Side-chain fit in a minibinder against an Aeromonas response regulator

A site built from aliphatic side chains beside an open strand edge poses a double problem: a binder must cover the greasy surface without crowding it, while aligning its backbone closely enough to form hydrogen bonds. Here the site belonged to a response regulator from Aeromonas, possibly a single domain of it, and the partner was a 70-residue minibinder.

Target sequence: MFDSLNIIRCFIWGSPMSFKIILADDHPLILTGIRSLIAHNQPGCEVVAEAHQVSELLNTLQQHSCDLLITDFSMPGDERSDGLTMIQQLKRDYPTLPILVLTQIHNAGILQSLLQLGVSGILLKKSGDQ

Starting binder sequence: SERRMKLLAPIAYLLHMAGGEFSEFILSKPHAEFVREFEEKYGLNDPKLSNKERAERFSKNLQKELEAEQ

The predicted pose of the binder on its target:
Amino acid sequence: MFDSLNIIRCFIWGSPMSFKIILADDHPLILTGIRSLIAHNQPGCEVVAEAHQVSELLNTLQQHSCDLLITDFSMPGDERSDGLTMIQQLKRDYPTLPILVLTQIHNAGILQSLLQLGVSGILLKKSGDQ
Amino acid sequence: SERRMKLLAPIAYLLHMAGGEFSEFILSKPHAEFVREFEEKYGLNDPKLSNKERAERFSKNLQKELEAEQ
């Protein structure tokens, strides 16, 4: 017999209270990989939407509530400067939304600027030319 | 909120440890402190553990803590 407390906790965790995640990256393989890892290892989390460019992400955030944004730093529809403009806008419009940034950019000044803007973390992609 | 912070850290940990696509992850100071303390609490810094085992144990123990908070 299952412990009734554990059954109640699993039911509450696995029922309508899910943690909603939006993924934003223009690389389909990255999105598929992240979605698969979350589904296998975090059953209380749900990827509710994906976006592939900046304008799509901004629309998606208006249409879906989410608890965490995982976003590429360099998506189509942002200026080619450094991507900080999109992050600045997100922090202004969604100041309490945790943001996890994916990036191939290893420039320490840009990474420090992201942290100063208040992103919750940065995942450095391996050198993508390979 | 604290619940969102606790959720982000294990997702970043999972993506780094199991994803294979990322060379390094950098967390804001409060998230990094949470991860370090959590690893010490549950013995996840043992060099004998595989990255997959670390991610699985991190997620399992965090889920138990979140359930206990509800």

All structures, and all judgments of whether binding rose, fell or held, were computed rather than measured. Each variant was made from, and compared with, the incumbent, meaning the best design up to that point.

The substitution p.Glu67Lys reversed a charge in the binder's third helix. The starting design had no reliable placement on the target, so Glu67 had no assignable partners. On introducing it, we saw roughly steady predicted binding, and the starting design remained the incumbent. Lys67 made no persistent target contact, which may be why its charge mattered little.

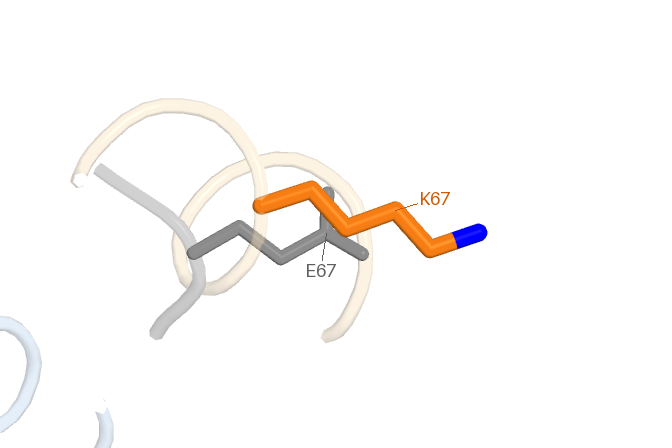
Close-up of p.Glu67Lys with the old binder laid onto the new pose, old side chain gray and new orange; target residues, blue elsewhere, are too distant to be drawn. These views use one predicted model apiece and draw its polar contacts as dashes; only those that persist from model to model count as bonds in the text.

In the binder's strand, p.Ile26Val trimmed a carbon from an isoleucine whose contacts were likewise undefined. Introduced into the binder, it compromised the predicted affinity and was dropped. The pose stayed uncertain, so contacts could not explain the loss.

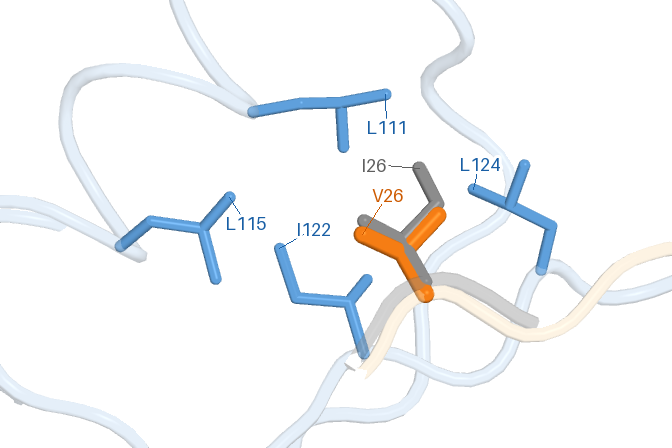
The p.Ile26Val site with target Leu111, Leu115, Ile122 and Leu124.

Next door, p.Leu27Phe put an aromatic ring in place of another strand residue without known partners. With this substitution, the modelled complex was less stable. The binder again found no dependable position, leaving the cause open.

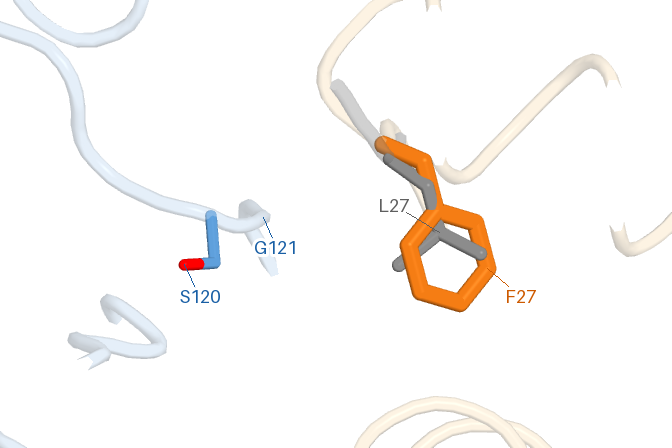
The p.Leu27Phe site with target Ser120 and Gly121.

The substitution p.Ile26Trp greatly enlarged the still unplaced strand isoleucine. Computed binding held about steady, and Ile26 stayed. No trustworthy pose emerged to show why tryptophan was tolerated where valine was not.

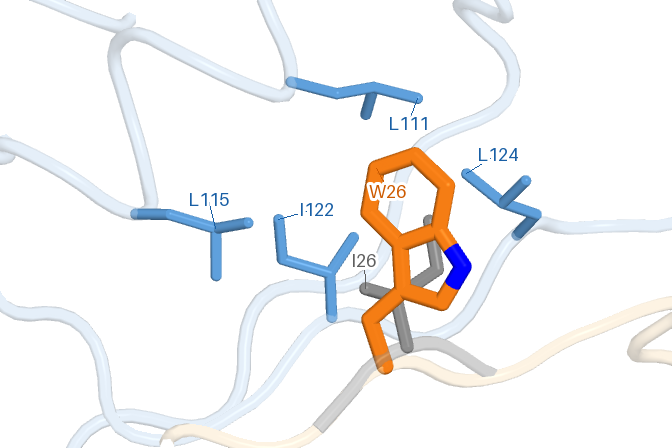
The p.Ile26Trp site with target Leu111, Leu115, Ile122 and Leu124.

In the loop after the strand, p.Ser28Thr added a methyl group to a serine with no defined contacts. It gave a lower predicted affinity. Branching near the backbone may have constrained the loop, but with the placement unresolved that was only a guess.

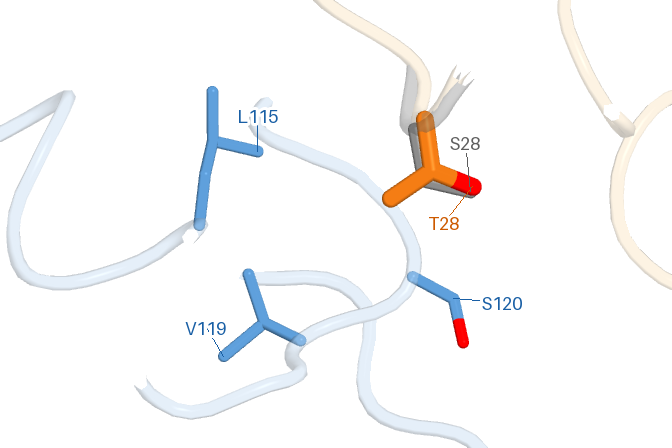
The p.Ser28Thr site with target Leu115, Val119 and Ser120.

Back in the strand, p.Glu24Pro replaced a glutamate whose partners were also unknown. Once the binder acquired it, the complex was predicted to be less stable, and the pose remained doubtful. Proline lacks an amide hydrogen and restricts the backbone, so it plausibly interfered with strand pairing.

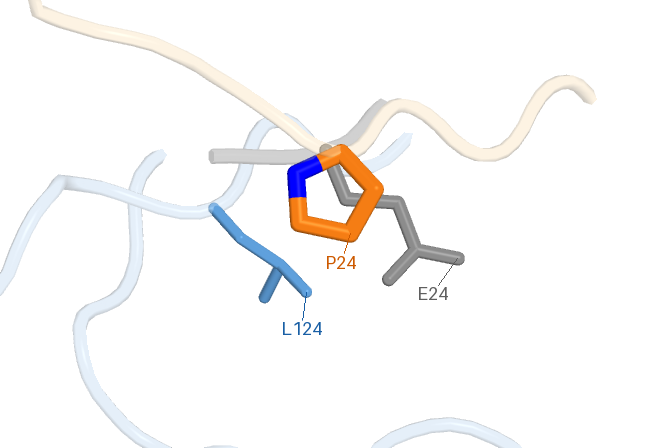
The p.Glu24Pro site with target Leu124.

In the binder's first helix, p.Leu8Thr exchanged a leucine, with no assignable contacts, for a shorter and partly polar residue. We saw far tighter predicted binding, and this variant became the incumbent. The binder now had a defined pose, with Thr8 nestled against target Leu68, Pro98 and Leu100. The likely reason was size: leucine may have held the helix off this surface, whereas threonine let it settle and still offered a methyl group for packing.

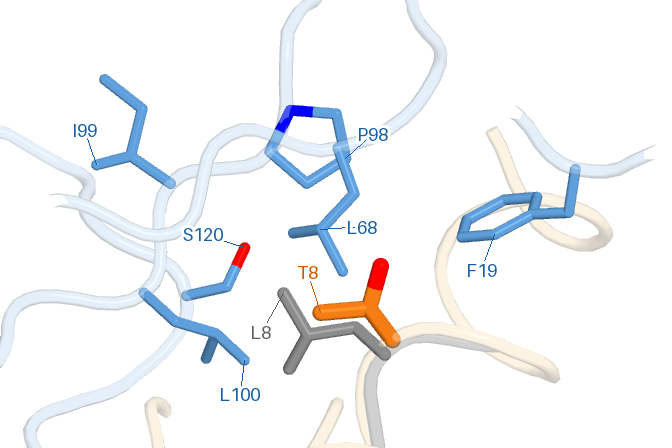
The p.Leu8Thr site with target Phe19, Leu68, Pro98 and Leu100.

On that background, p.Gly19Arg placed a long cation in the loop after the first helix, where glycine had only grazed target Leu37. The predicted affinity was severely compromised. Arg19 found no lasting partner, and binder Phe22 lost its contact with target Ile34. Glycine permits backbone angles that other residues resist, and the turn toward the strand may have needed them.

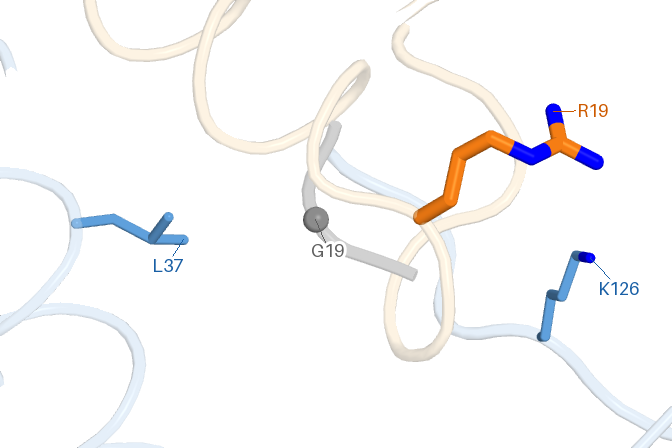
The p.Gly19Arg site with target Leu37 and Lys126.

The substitution p.Thr8Phe put a large ring where threonine lay against target Leu68, Pro98 and Leu100. The modelled complex became far less stable, so Thr8 was kept. With phenylalanine, as with leucine, the binder had no reliable placement. Together these variants suggested that room mattered more than hydrophobicity at this position.

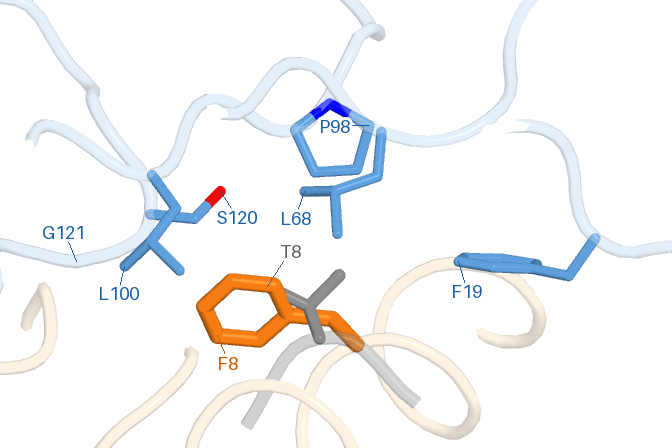
The p.Thr8Phe site with target Phe19, Leu68, Pro98 and Leu100.

One helical turn along, p.Ala12Leu enlarged an alanine that rested on target Leu100. Predicted binding was far looser. Leu12 reached target Gly121 and Leu123 as well as Leu100, and binder Ser23 gained packing against target Lys126. However, binder Thr8 parted from target Pro98, and binder Phe22 from target Ile34. The added bulk probably shifted the helix in its seat, so new contacts came at the expense of overall fit.

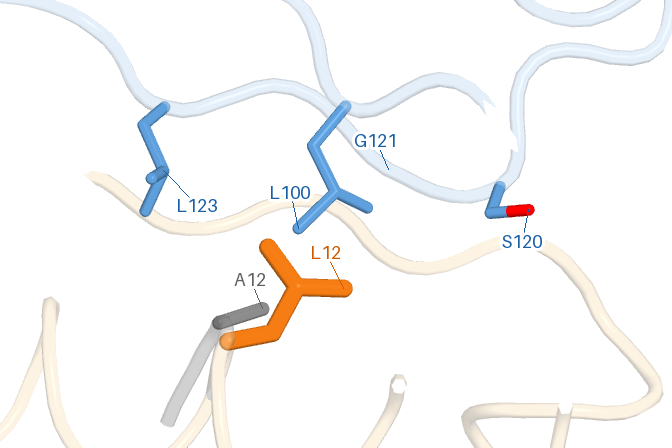
The p.Ala12Leu site with target Leu100, Ser120, Gly121 and Leu123.

In the strand, p.Phe25Met replaced a ring lying against target Leu123 with a flexible thioether. It improved the predicted affinity and was carried forward with Thr8 in the new incumbent. Met25 touched the same leucine, so the contacts alone did not explain the gain. A slimmer, unbranched side chain may simply have adapted better to the space.

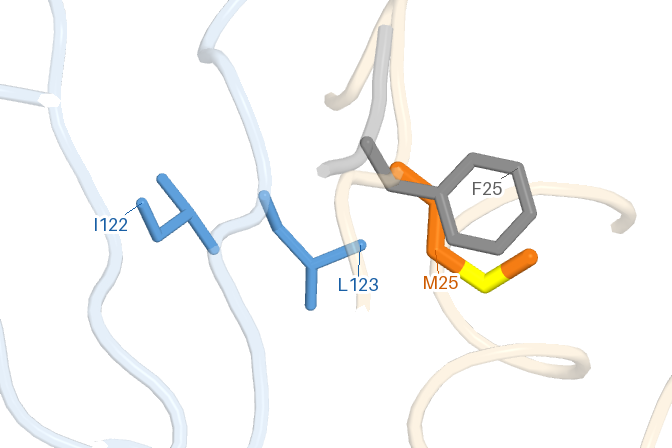
The p.Phe25Met site with target Ile122 and Leu123.

Just before the strand, p.Phe22Leu shrank a loop residue that spanned target Leu102, Leu123, Leu124 and Lys125. With leucine there, the complex was computed to be less stable. Leu22 kept Leu123 and Lys125 but gave up Leu102 and Leu124, and a new contact between binder Leu15 and target Leu37 did not compensate. The ring's reach and broad face seemed necessary to cover this patch.

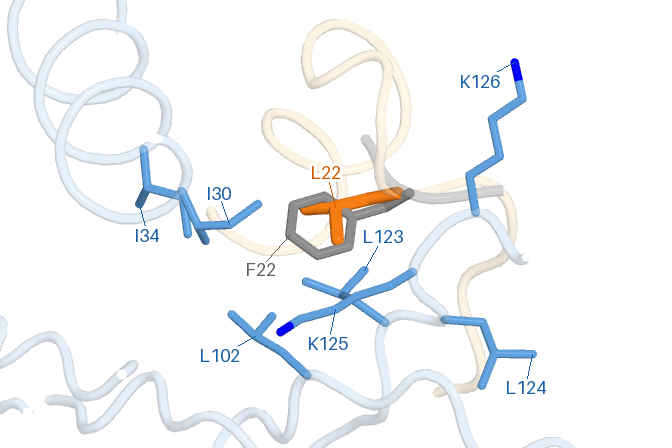
The p.Phe22Leu site with target Leu102, Leu123, Leu124 and Lys125.

The converse exchange, p.Leu14Phe, altered a first-helix leucine that leaned on target Leu37 and Asn41. We saw looser predicted binding. Phe14 kept Leu37 but traded Asn41 for target Leu5, and binder Ser59 lost its hydrogen bond to target Gln42. The ring probably needed a different orientation and disturbed the neighbouring polar rim.

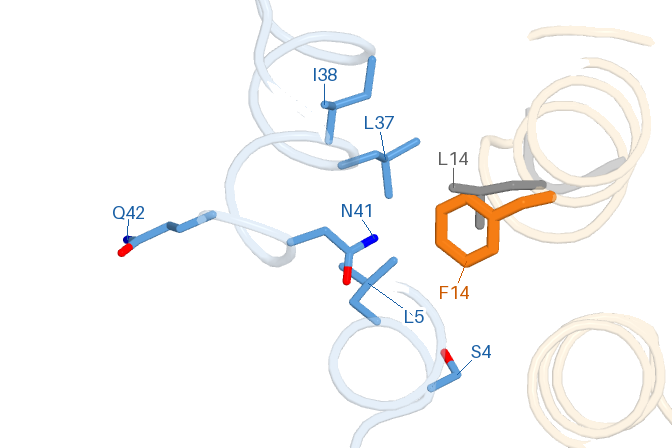
The p.Leu14Phe site with target Leu5, Leu37, Asn41 and Gln42.

Within the same helix, p.Pro10Ala replaced a proline that only brushed target Gln42. It gave a better predicted affinity and joined Thr8 and Met25 in the incumbent. Ala10 touched Gln42 just as lightly, so the benefit probably arose within the binder. Alanine restores a backbone hydrogen-bond donor and favors helix, which could have steadied the interface residues on either side.

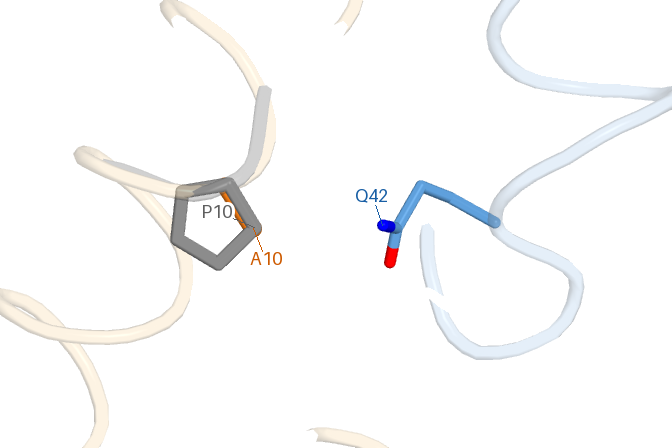
The p.Pro10Ala site with target Gln42.

At the start of the strand, p.Ser23Arg replaced a serine that paired with target Leu124 through the main chain, also hydrogen-bonded to that backbone through its hydroxyl, and lay against target Lys126. The modelled complex was about as stable as before, and Ser23 stayed. Arg23 kept only the main-chain pairing, while binder Phe22 and Ile26 lost their packing against Leu124. That pairing, which needs no particular side chain, may have been this position's main contribution.

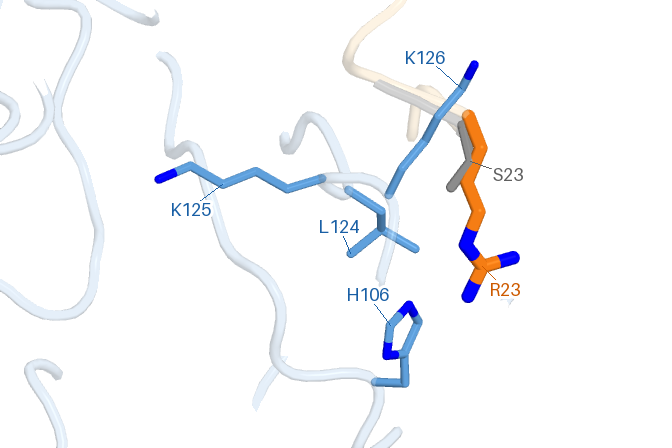
The p.Ser23Arg site with target His106, Leu124, Lys125 and Lys126.

The substitution p.Leu15Ile moved the branch point of a first-helix side chain in contact with target Ile34 and Leu123. Predicted binding was essentially steady, and the incumbent stood. Ile15 retained both partners. Binder Phe22 gained target Ile30, while the Ser23 hydroxyl and the Ile26 side chain let go of target Leu124. Either aliphatic isomer apparently suited this hydrophobic spot.

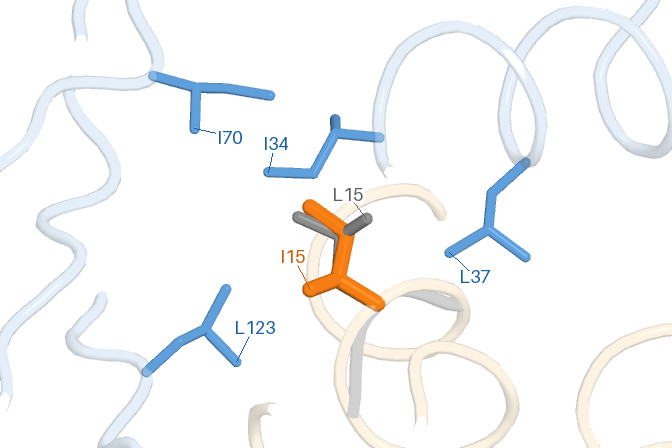
The p.Leu15Ile site with target Ile34, Leu37, Ile70 and Leu123.

With p.Ser28Asn, an amide replaced the loop serine, which now sat against target Ser120 and shared a backbone hydrogen bond with it. The predicted affinity was roughly conserved, and the substitution was not adopted. Asn28 preserved those interactions and added a hydrogen bond to the backbone of target Val119, which may only have repaid the cost of displacing water. Unlike threonine, asparagine is unbranched at the beta carbon, though the two were tested on different backgrounds.

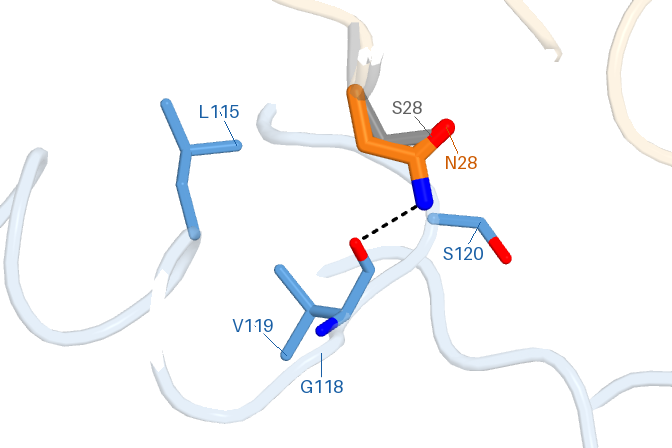
The p.Ser28Asn site with target Leu115, Gly118, Val119 and Ser120.

The substitution p.Ser23Ile put a hydrophobe in place of the serine that bonded to the backbone of target Leu124 and touched Lys126. The complex was predicted to be about equally stable, so serine was retained. Ile23 kept the main-chain pairing and packed against both residues, while binder Phe22 exchanged target Leu124 for Ile34. As with arginine, the hydroxyl appeared dispensable so long as the backbones stayed paired.

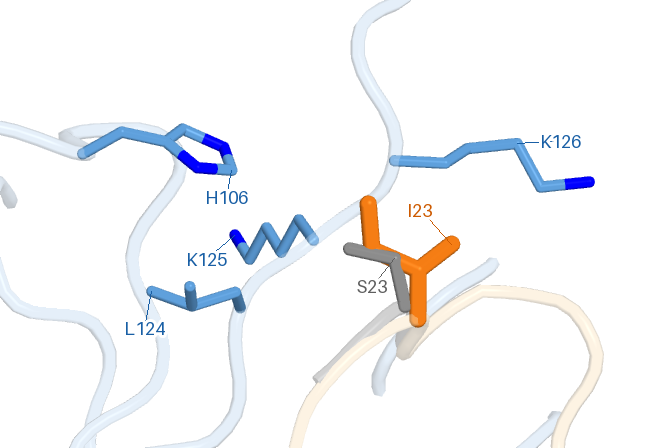
The p.Ser23Ile site with target His106, Leu124, Lys125 and Lys126.

The best design overall was p.Leu8Thr + p.Pro10Ala + p.Phe25Met. It had a confidently modelled interface and was predicted to bind far better than the starting design.

Final binder sequence: SERRMKLTAAIAYLLHMAGGEFSEMILSKPHAEFVREFEEKYGLNDPKLSNKERAERFSKNLQKELEAEQ

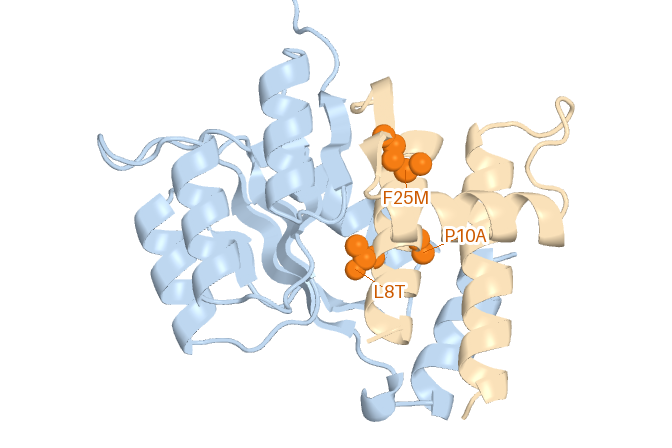
The whole final complex, with the target pale blue, the binder pale orange and the side chains of p.Leu8Thr + p.Pro10Ala + p.Phe25Met as orange spheres.

The predictions favored a regular helix seated close against the target's hydrophobic face. That meant small residues at binder positions 8 and 12, over target Leu100, and alanine in preference to proline at 10. Aliphatic Ile11, Leu14 and Leu15 covered target Ile21, Leu68, Leu37, Ile34 and Leu123. At the rim, binder Arg4 formed a salt bridge with target Asp67, and binder Ser59 hydrogen-bonded to target Gln42, though neither they nor Ile11 were varied.

They also favored backbone pairing from binder Glu21 to Ser28 along target Lys126, Leu124, Ile122 and Ser120, supported by glycine at binder position 19, an aromatic ring at 22, methionine over phenylalanine at 25 and a hydrophobe larger than valine at 26. Position 23 accepted polar, charged and hydrophobic side chains alike. The changes to avoid, by these predictions, were above all bulk at 8 or 12 and arginine at 19, then leucine at 22 and phenylalanine at 14. Proline at 24, valine at 26, phenylalanine at 27 and threonine at 28 were also disfavored, although they were tested only before the binder had a settled pose.